# Fitting an antibody to the exposed strand of a DUF5678 domain

An exposed β-strand poses a two-part chemical problem. Its backbone offers hydrogen bonds to any partner that lines up correctly, while the side chains around it, some greasy and some charged, each need a suitable neighbor. Here the strand belongs to a DUF5678 domain-containing protein from Cytophagales, and the binder is an antibody Fv.

Target: MNTLTIDQIKAQYPDEWVLVGNPSLSGATVLGGIVIDHSKDKREIAYRQPNWRAQFQSAITVFTGDKPKNRKFWL

Starting antibody: VH: QVQLVQSGAEVKKPGSSVKVSCKASGGTVSNLDIIWVRQAPGQGLEWMGRIVDSIDYYNYAQKFQGRVTITADKSTTTAYMELSSLRSEDTAVYYCARVIDDDDYTRLEDWGQGTLVTVSS VL: DIQMTQSPSTLSASVGDRVTITCRASQSIGNNLAWYQQKPGKAPKLLIYKASSLQSGVPSRFSGSGSGTEFTLTISSLQPDDFATYYCQQGDWPTVTFGQGTKLEIK

The predicted pose of the binder on its target:
């Protein structure tokens, strides 16, 4: 599994939900990680990846098309 | 003022699983950033994992990776911790705590009352 | 994972004493350290965050200092309510680890 930068993830999966394993974070900003799964429908990822915890210590599900709001953690 | 109320004490057999709930109420609770910590009898505090529900972020301590699952239900403002493949060493009081992360410094201001889980044959 | 080591493990003192408890991190954590007080059968209570910031409602006899790898909790004049176990906690995002605790007992 290859670690991708957040820019690479956004380029490969535009306007999708992406489950990112062992993400690199800077405060609220995702810098990159390993793409476990992706989908236009966030619920499909949850159904397909019920056991990602077996291989990854941490994970985050992000949308590559959203704009920031008053949140600590944004792309 | 946020209050965290946990589910009641449980007695479990080795090899089974336990799921502890942690309901947040009071104040203006809009996001769940929750850690789970346990304390075996006479022992110190041991971090198990964290959920930041607003961004779907999960992180587990290496010791519990593969055995612990932390989830949240935003509609009920409740977090859950499930620990599988229980053994006697898992006998402990399990706490949830709400994380306050101002200026990127983590502190645990609000704690649940604790849930005693006893694992015995 | 960052290892947090407290000393001493047990401290005996009298009401009115000044006591110090130290916490050492295995690598620099800047100021991202908190202190907690725990009494038997109760959840921990936050005392100090950001190494030296006093939590609201905590008496001013509690103070914290340090940065990097070495941190100190000081109680300037012990009160009967202060006999408890104390924990340090690092919060270096995204993880959390605790020291093993210091039990403060009446002499």
């Amino acid at each position: 599994m290859n670690t991708l930068t957040i820019d690479q993830i956004k380029a490969q999966y535009p306007d999708e939900w992406v489950l990112v394993g062992n993400p690199s974070l800077s405060g609220a900003t995702v810098l990159g990680g390993i793409v476990i799964d992706h989908s236009k429908d966030k619920r499909e990822i949850a159904y397909r990846q019920p056991n990602w915890r077996a291989q990854f210590q941490s994970a985050i599900t992000v949308f590559t098309g959203d704009k920031p709001k008053n949140r600590k953690f944004w792309l | 003022q946020v209050q965290l109320v946990q589910s009641g004490a449980e007695v479990k057999k080795p090899g089974s699983s336990v799921k502890v709930s942690c309901k947040a109420s009071g104040g203006t609770v809009s996001n769940l950033d929750i850690i789970w910590v346990r304390q075996a009898p006479g022992q110190g505090l041991e971090w198990m994992g964290r959920i930041v529900d607003s961004i779907d972020y999960y992180n587990y301590a290496q010791k519990f990776q593969g055995r612990v699952t932390i989830t949240a239900d935003k509609s009920t403002t409740t977090a859950y911790m499930e620990l599988s493949s229980l053994r006697s060493e898992d006998t402990a009081v399990y706490y949830c705590a709400r994380v306050i992360d101002d200026d990127d410094y983590t502190r645990l201001e609000d704690w649940g009352q604790g849930t005693l889980v006893t694992v015995s044959s | 994972d960052i290892q947090m080591t407290q000393s001493p493990s047990t401290l005996s003192a009298s009401v009115g004493d000044r006591v110090t408890i130290t916490c050492r991190a295995s690598q620099s954590i800047g100021n991202n350290l908190a202190w907690y007080q725990q009494k038997p059968g109760k959840a921990p209570k936050l005392l100090i965050y950001k190494a030296s910031s006093l939590q609201s409602g905590v008496p001013s006899r509690f103070s914290g200092s340090g940065s990097g790898t070495e941190f100190t909790l000081t109680i300037s004049s012990l009160q009967p309510d202060d006999f408890a176990t104390y924990y340090c906690q690092q919060g270096d995002w995204p993880t959390v680890t605790f020291g093993q605790g210091t039990k403060l007992e009446i002499k």

All structures and outcomes here are model predictions, untested by experiment. H: and L: mark the antibody's heavy and light chains, numbered sequentially rather than by an antibody scheme. Target residues have no prefix.

At the start, CDR-H2 and the adjoining framework run alongside the target strand, with backbone hydrogen bonds joining H:D56 to T61, H:Y58 to A59 and H:Y60 to Q57. H:D56 also forms a salt bridge with K42. H:I55 meets I60 and F73, H:Y57 covers a patch including L25 and I60, and H:Y58 and H:Y60 lean against the helical residue W52. L:W93 reaches L25.

Each step mutates the incumbent, the best design so far, and is judged against it.

## Step 1: H:D102S

Relative to the starting design, H:D102S makes the antibody a better predicted binder. Neither aspartate nor serine holds a lasting target contact at this CDR-H3 position, so contacts don't explain the gain. Shedding a negative charge from an acidic loop may help indirectly. The serine carries forward.

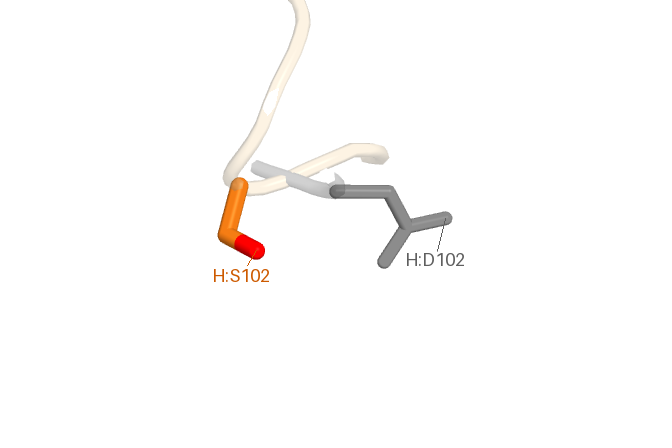
H:D102S, with no target residue near enough to draw; close-ups show old side chains in gray, new ones in orange and target residues in blue. Throughout, dashed lines are the polar contacts of just the one model drawn; the discussion ignores those that don't recur across predictions.

## Step 2: H:D56I + H:Y57T + H:N59S + L:P94Y

Bearing these mutations, the antibody is predicted to bind far less strongly. The model cannot place it reliably on the target. Isoleucine cannot replace the salt bridge from H:D56 to K42, and threonine has little of the surface that H:Y57 spreads over P23, L25, S58 and I60. The contact of H:N59 with S58 and the faint one of L:P94 with L25 are also at stake, so the blame can't be assigned. The incumbent stays.

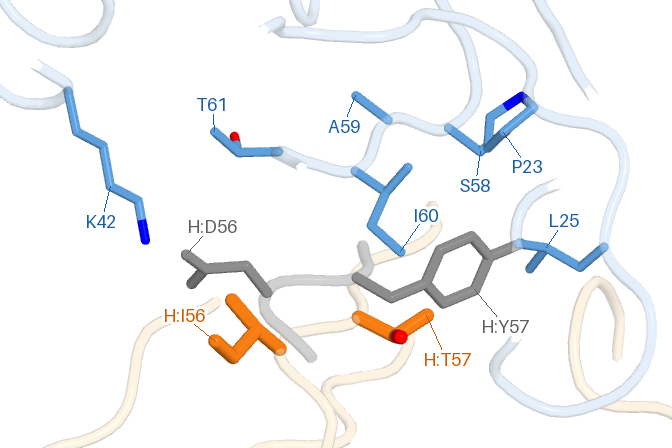
H:D56I and H:Y57T laid onto the earlier pose, near P23, L25, K42, I60 and T61.

## Step 3: H:I55L + L:P94K

If I had to sum up the prediction for H:I55L + L:P94K in a word, it'd be "better". In the incumbent, H:I55 rests against A28, I60 and W74. Leucine, equally greasy but branched farther from the backbone, meets K72 and F73 instead. In CDR-L3, the lysine gives up proline's light touch on L25 and finds no regular partner.

Elsewhere, H:D56 settles against T61 and L:W93 against A28, while H:Y57 leaves S58 and L:D1 loses a hydrogen bond to Q57. Either mutation could drive the gain, and both are kept.

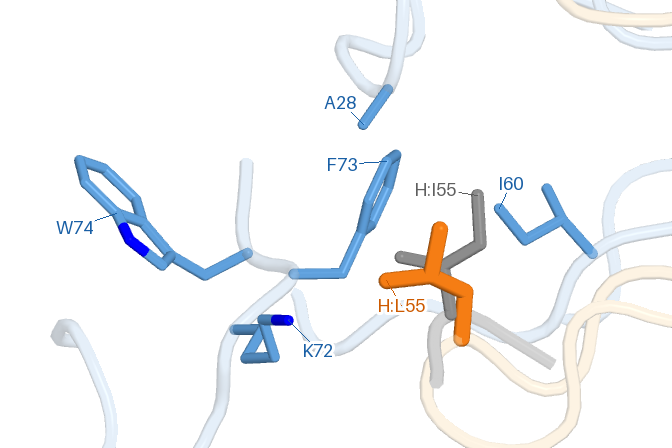
H:I55L beside A28, I60, K72, F73 and W74.

## Step 4: H:S54H + H:I100V

The H:S54H + H:I100V variant gains predicted affinity. The larger histidine in CDR-H2 just grazes R71 and K72, where serine had no consistent contact. H:100, in CDR-H3, stays clear of the target with either side chain. So light a touch is a thin explanation, and neither mutation is tested alone. This becomes the incumbent.

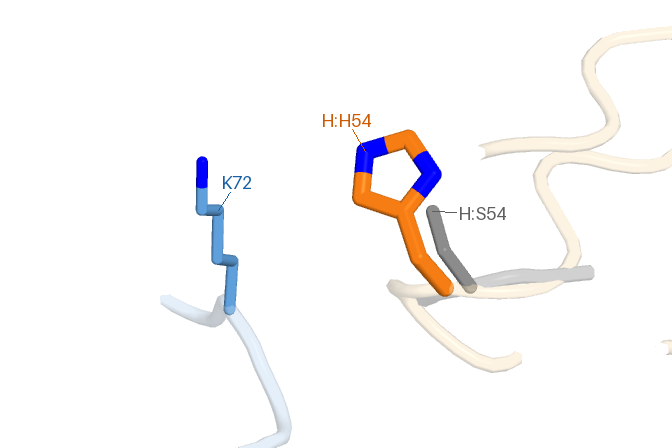
H:S54H near K72.

## Step 5: H:L55S + H:Y58F

Looking at H:L55S + H:Y58F, the computed verdict is strongly unfavorable. In the incumbent, H:L55 brushes A28, I60, T61, R71 and F73. Serine trades this for a backbone hydrogen bond with T61. Phenylalanine retains tyrosine's contact with W52 and backbone bond to A59, and spreads onto R53, Q57 and S58.

The pose shifts, however, and H:Y60 loses both its hydrogen bond and its packing with R53. The new contacts apparently don't make up for the old arrangement, and the pair is dropped.

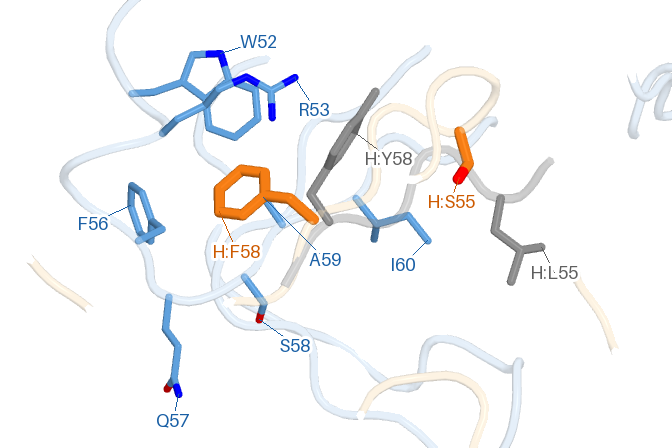
H:L55S and H:Y58F with W52, R53, Q57, A59 and I60.

## Step 6: H:H54P

Taken on its own, H:H54P appears to disfavor binding heavily in the model. No dependable complex emerges. Histidine only skims R71 and K72, and the earlier serine managed without that. The likelier trouble is proline itself, which restricts the backbone and removes its NH just before the strand-pairing segment. Histidine stays.

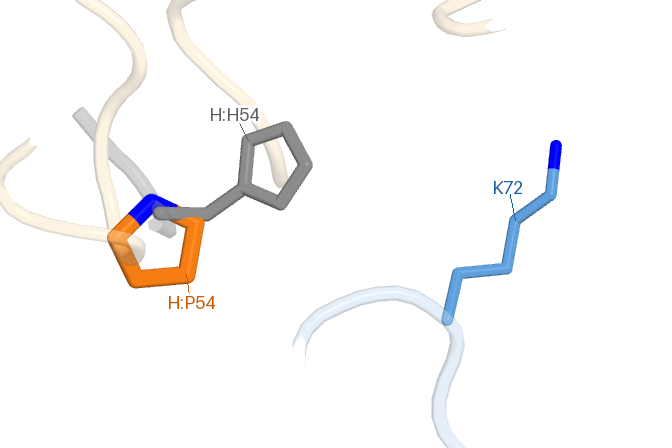
H:H54P near K72.

## Step 7: H:L55F + H:Y58L

Relative to the incumbent, H:L55F + H:Y58L makes the antibody a far poorer predicted binder. Its position on the target becomes uncertain. A bulky ring replaces the leucine near I60 and F73, and the ring that lay against W52 disappears. Both new residues are hydrophobic, which suggests that shape matters as well as greasiness. Neither is kept.

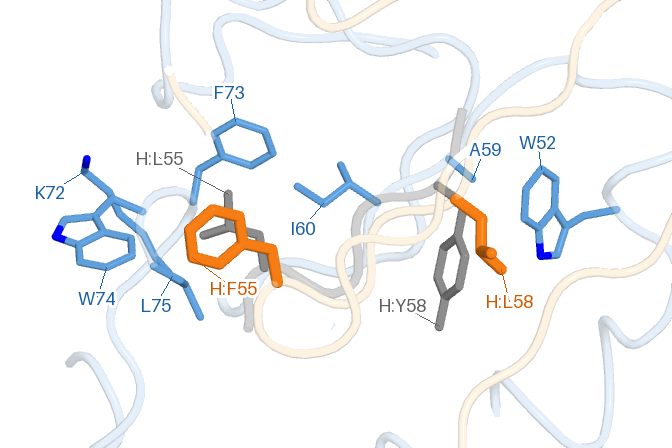
H:L55F and H:Y58L with W52, A59, I60 and F73.

## Step 8: H:Y57S + H:Y58M

Bearing H:Y57S + H:Y58M, the antibody is expected to bind much less strongly. The model finds no convincing placement. Serine is too small to cover L25 and I60 as H:Y57 does, and flexible methionine lacks the flat face H:Y58 offers W52. Losing both rings plausibly leaves the backbone bond to A59 unsupported. The tyrosines stay.

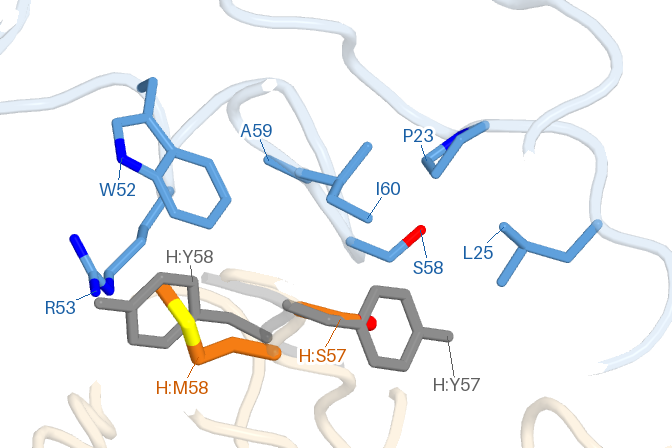
H:Y57S and H:Y58M laid onto the earlier pose, near L25, W52, A59 and I60.

## Step 9: H:H54F + H:L55F + H:D56F + H:Y58G

Summed up briefly, the prediction for this set is "far worse". The binding mode is left unresolved. Three consecutive phenylalanines add bulk and remove the carboxylate of H:D56, which in the incumbent pairs with both K42 and R71. Glycine leaves no side chain for W52 and loosens the backbone facing A59. Any of these could be costly, and the set is discarded.

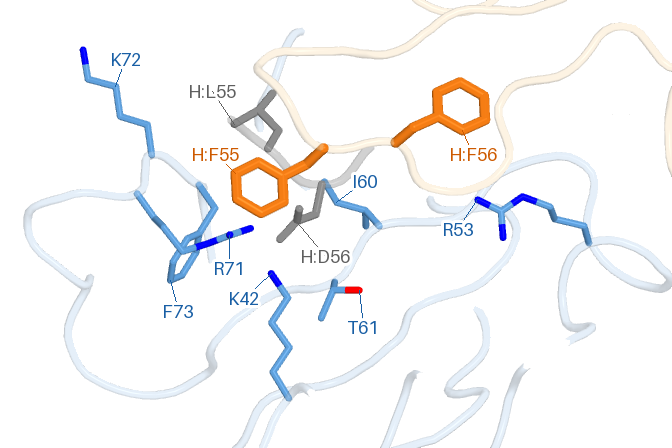
H:L55F and H:D56F laid onto the earlier pose, near K42, I60, T61, R71 and F73.

## Step 10: H:S102A

The H:S102A variant keeps roughly the same predicted affinity. Neither side chain engages the target, and the serine hydroxyl seems dispensable. That fits the idea that step 1 helped by removing aspartate. The incumbent remains, with serine.

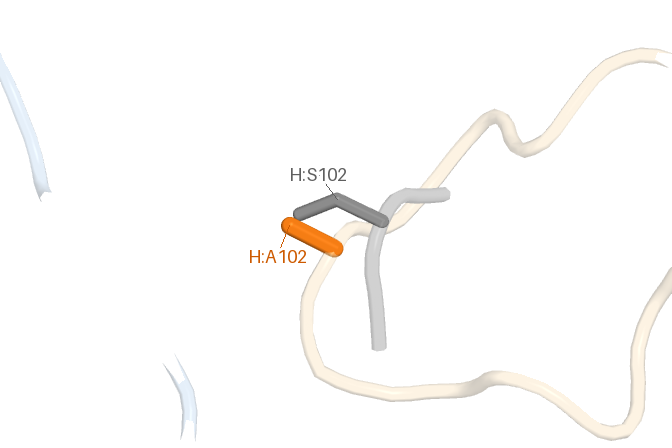
H:S102A, with no target residue close enough to show.

## Step 11: H:L55Q + H:Y58F

For H:L55Q + H:Y58F, the modelled verdict is strongly unfavorable. Glutamine only skims I60 and T61, losing leucine's light contacts with A28, R71 and F73. Phenylalanine preserves the W52 contact and the A59 backbone bond. A polar amide in a largely greasy spot is a reasonable suspect, though the missing tyrosine hydroxyl could matter too. Both are set aside.

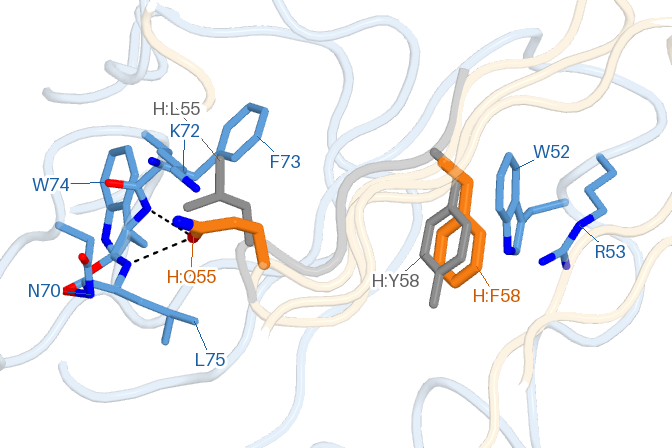
H:L55Q and H:Y58F with W52, R53, K72, F73 and W74.

## Step 12: H:L55S

By itself, H:L55S appears to weaken predicted binding sharply. The model no longer settles on a pose. Leucine's contacts around A28, I60 and F73 are individually light, but together they may seat this end of CDR-H2 in a way that a small polar residue cannot. Serine alone could therefore account for the loss in step 5. Leucine stays.

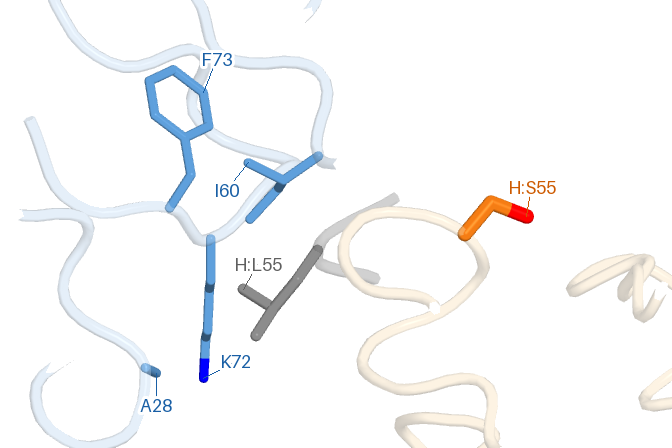
H:L55S laid onto the earlier pose, near A28, I60, K72 and F73.

## Step 13: H:T28S + H:V99L + H:S102A + H:Y105N

Relative to the incumbent, these mutations make the antibody a better predicted binder. H:28 lies in CDR-H1 and the rest in CDR-H3, and none has a persistent target contact before or after. Elsewhere, H:L55 sits more firmly against A28, L:W93 leaves A28, and H:Q65 gains a hydrogen bond to the R53 backbone.

The effect is presumably indirect. H:S102A was neutral alone, which points toward the others or their combination. All four carry forward.

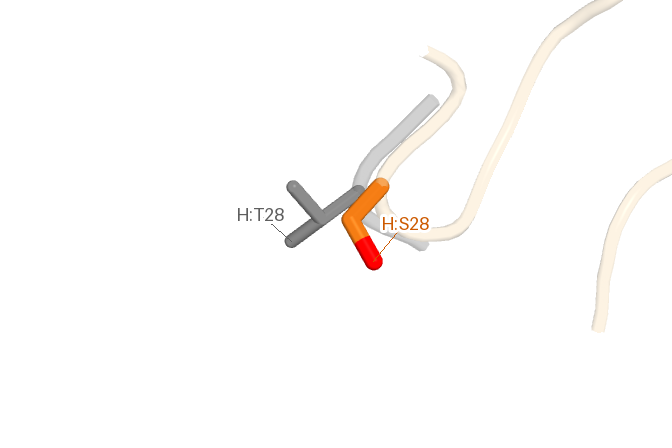
H:T28S, with no target residue within drawing range.

## Step 14: H:L55R + L:K94L

Bearing H:L55R + L:K94L, the antibody is predicted to bind far more weakly. No trustworthy pose remains. Arginine puts a long, positive side chain where leucine meets A28, in a region that also holds R71 and K72. That looks the likelier cause, since L:K94 has no stable target contact, but the mutations aren't separated here. The incumbent stands.

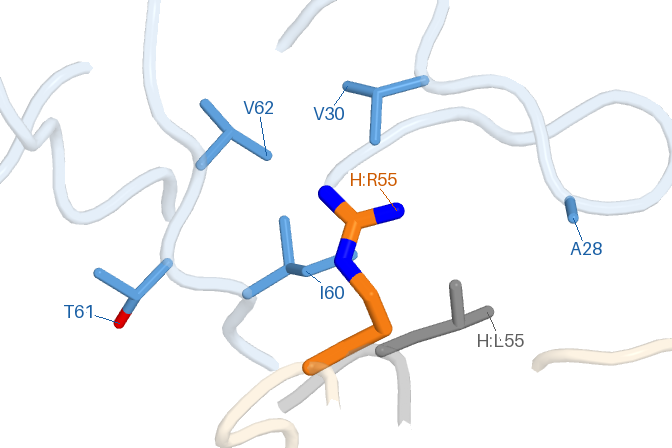
H:L55R laid onto the earlier pose, near A28, V30, I60, T61 and V62.

## Step 15: H:L55F + H:Y58F

My short summary of the prediction for H:L55F + H:Y58F is "much worse". H:F55 keeps leucine's contact with A28 and adds F73, W74 and L75, while H:F58 holds on to W52 and A59. Yet hydrogen bonds from H:D56 to T61 and from H:Q65 to the R53 backbone are lost. The bigger ring may gain surface at the expense of strand alignment, although H:Y58F could share the blame. Neither is adopted.

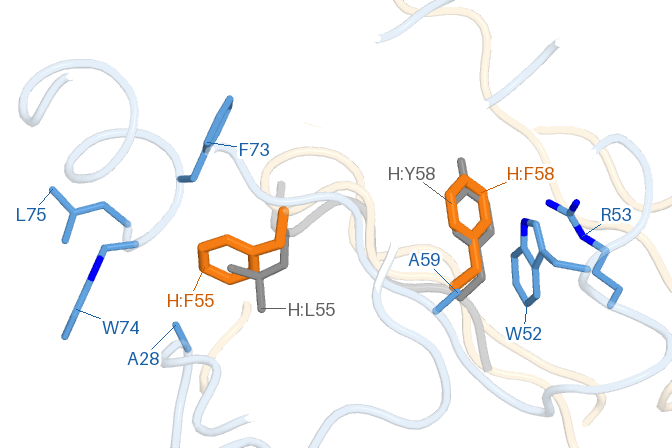
H:L55F and H:Y58F with A28, W52, A59, F73, W74 and L75.

## Step 16: H:Y57F + L:W93N

The H:Y57F + L:W93N variant loses a great deal of predicted affinity. Phenylalanine covers P23, L25, S58 and I60 just as tyrosine does. In CDR-L3, tryptophan lies against L25 and G27 and hydrogen-bonds to the G27 backbone. Asparagine still touches L25 and bonds to its backbone, but no longer reaches G27. H:Q65 also loses its bond to R53.

The contacts point toward the missing indole, without clearing H:Y57F. The incumbent is retained.

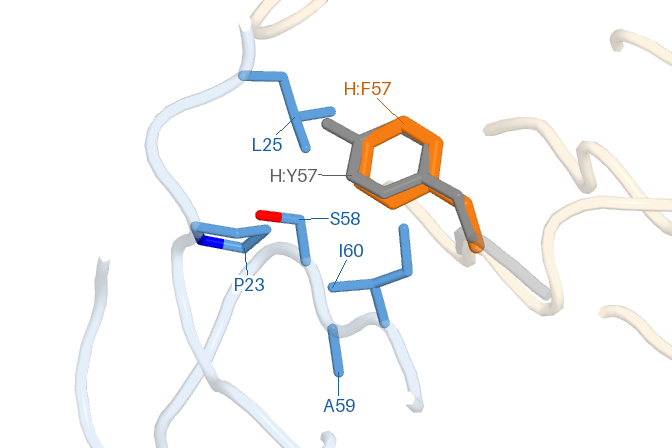
H:Y57F against P23, L25, S58, A59 and I60.

## The resulting design

The best design comes from step 13. It has a confidently modelled interface and is predicted to bind far better than the start. It carries H:T28S + H:S54H + H:I55L + H:V99L + H:I100V + H:D102A + H:Y105N + L:P94K.

Final antibody: VH: QVQLVQSGAEVKKPGSSVKVSCKASGGSVSNLDIIWVRQAPGQGLEWMGRIVDHLDYYNYAQKFQGRVTITADKSTTTAYMELSSLRSEDTAVYYCARLVDADDNTRLEDWGQGTLVTVSS VL: DIQMTQSPSTLSASVGDRVTITCRASQSIGNNLAWYQQKPGKAPKLLIYKASSLQSGVPSRFSGSGSGTEFTLTISSLQPDDFATYYCQQGDWKTVTFGQGTKLEIK

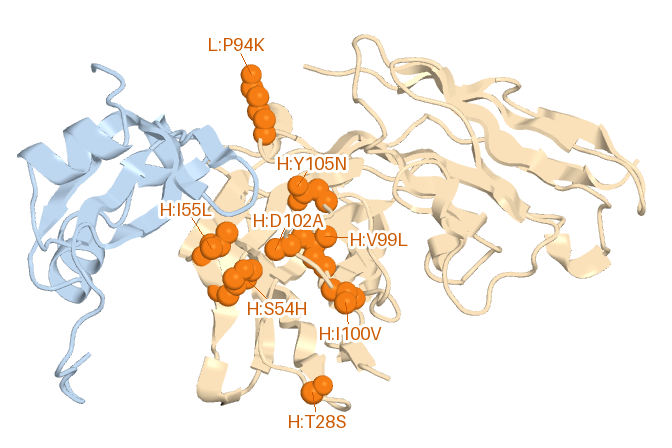
The final complex, with the target pale blue, the antibody pale orange and side chains that differ from the start as orange spheres.

## What this target wants

The predictions favor an intact backbone pairing of H:D56, H:Y58 and H:Y60 with T61, A59 and Q57. Around it, they favor a medium-sized aliphatic residue at H:55 near A28, an acid at H:56 facing K42, and tyrosines at H:57 over L25 and I60 and at H:58 against W52. L:W93 supplies a broad ring and a hydrogen bond at the L25–G27 edge. Apart from H:55, these positions were only changed in combination, so their individual requirements are inferred.

The framework contributes too: H:Y60 and H:Q65 hydrogen-bond with R53, H:T69 rests against it, and H:Q62 meets Q57.

The predictions argue against proline at H:54, serine at H:55, and probably other polar, charged or aromatic residues at H:55. Every variant that replaces H:Y57 or H:Y58 fares much worse, even with phenylalanine. The modelled gains come from leaving that core alone and adjusting its surroundings, including a small neutral residue in place of aspartate at H:102.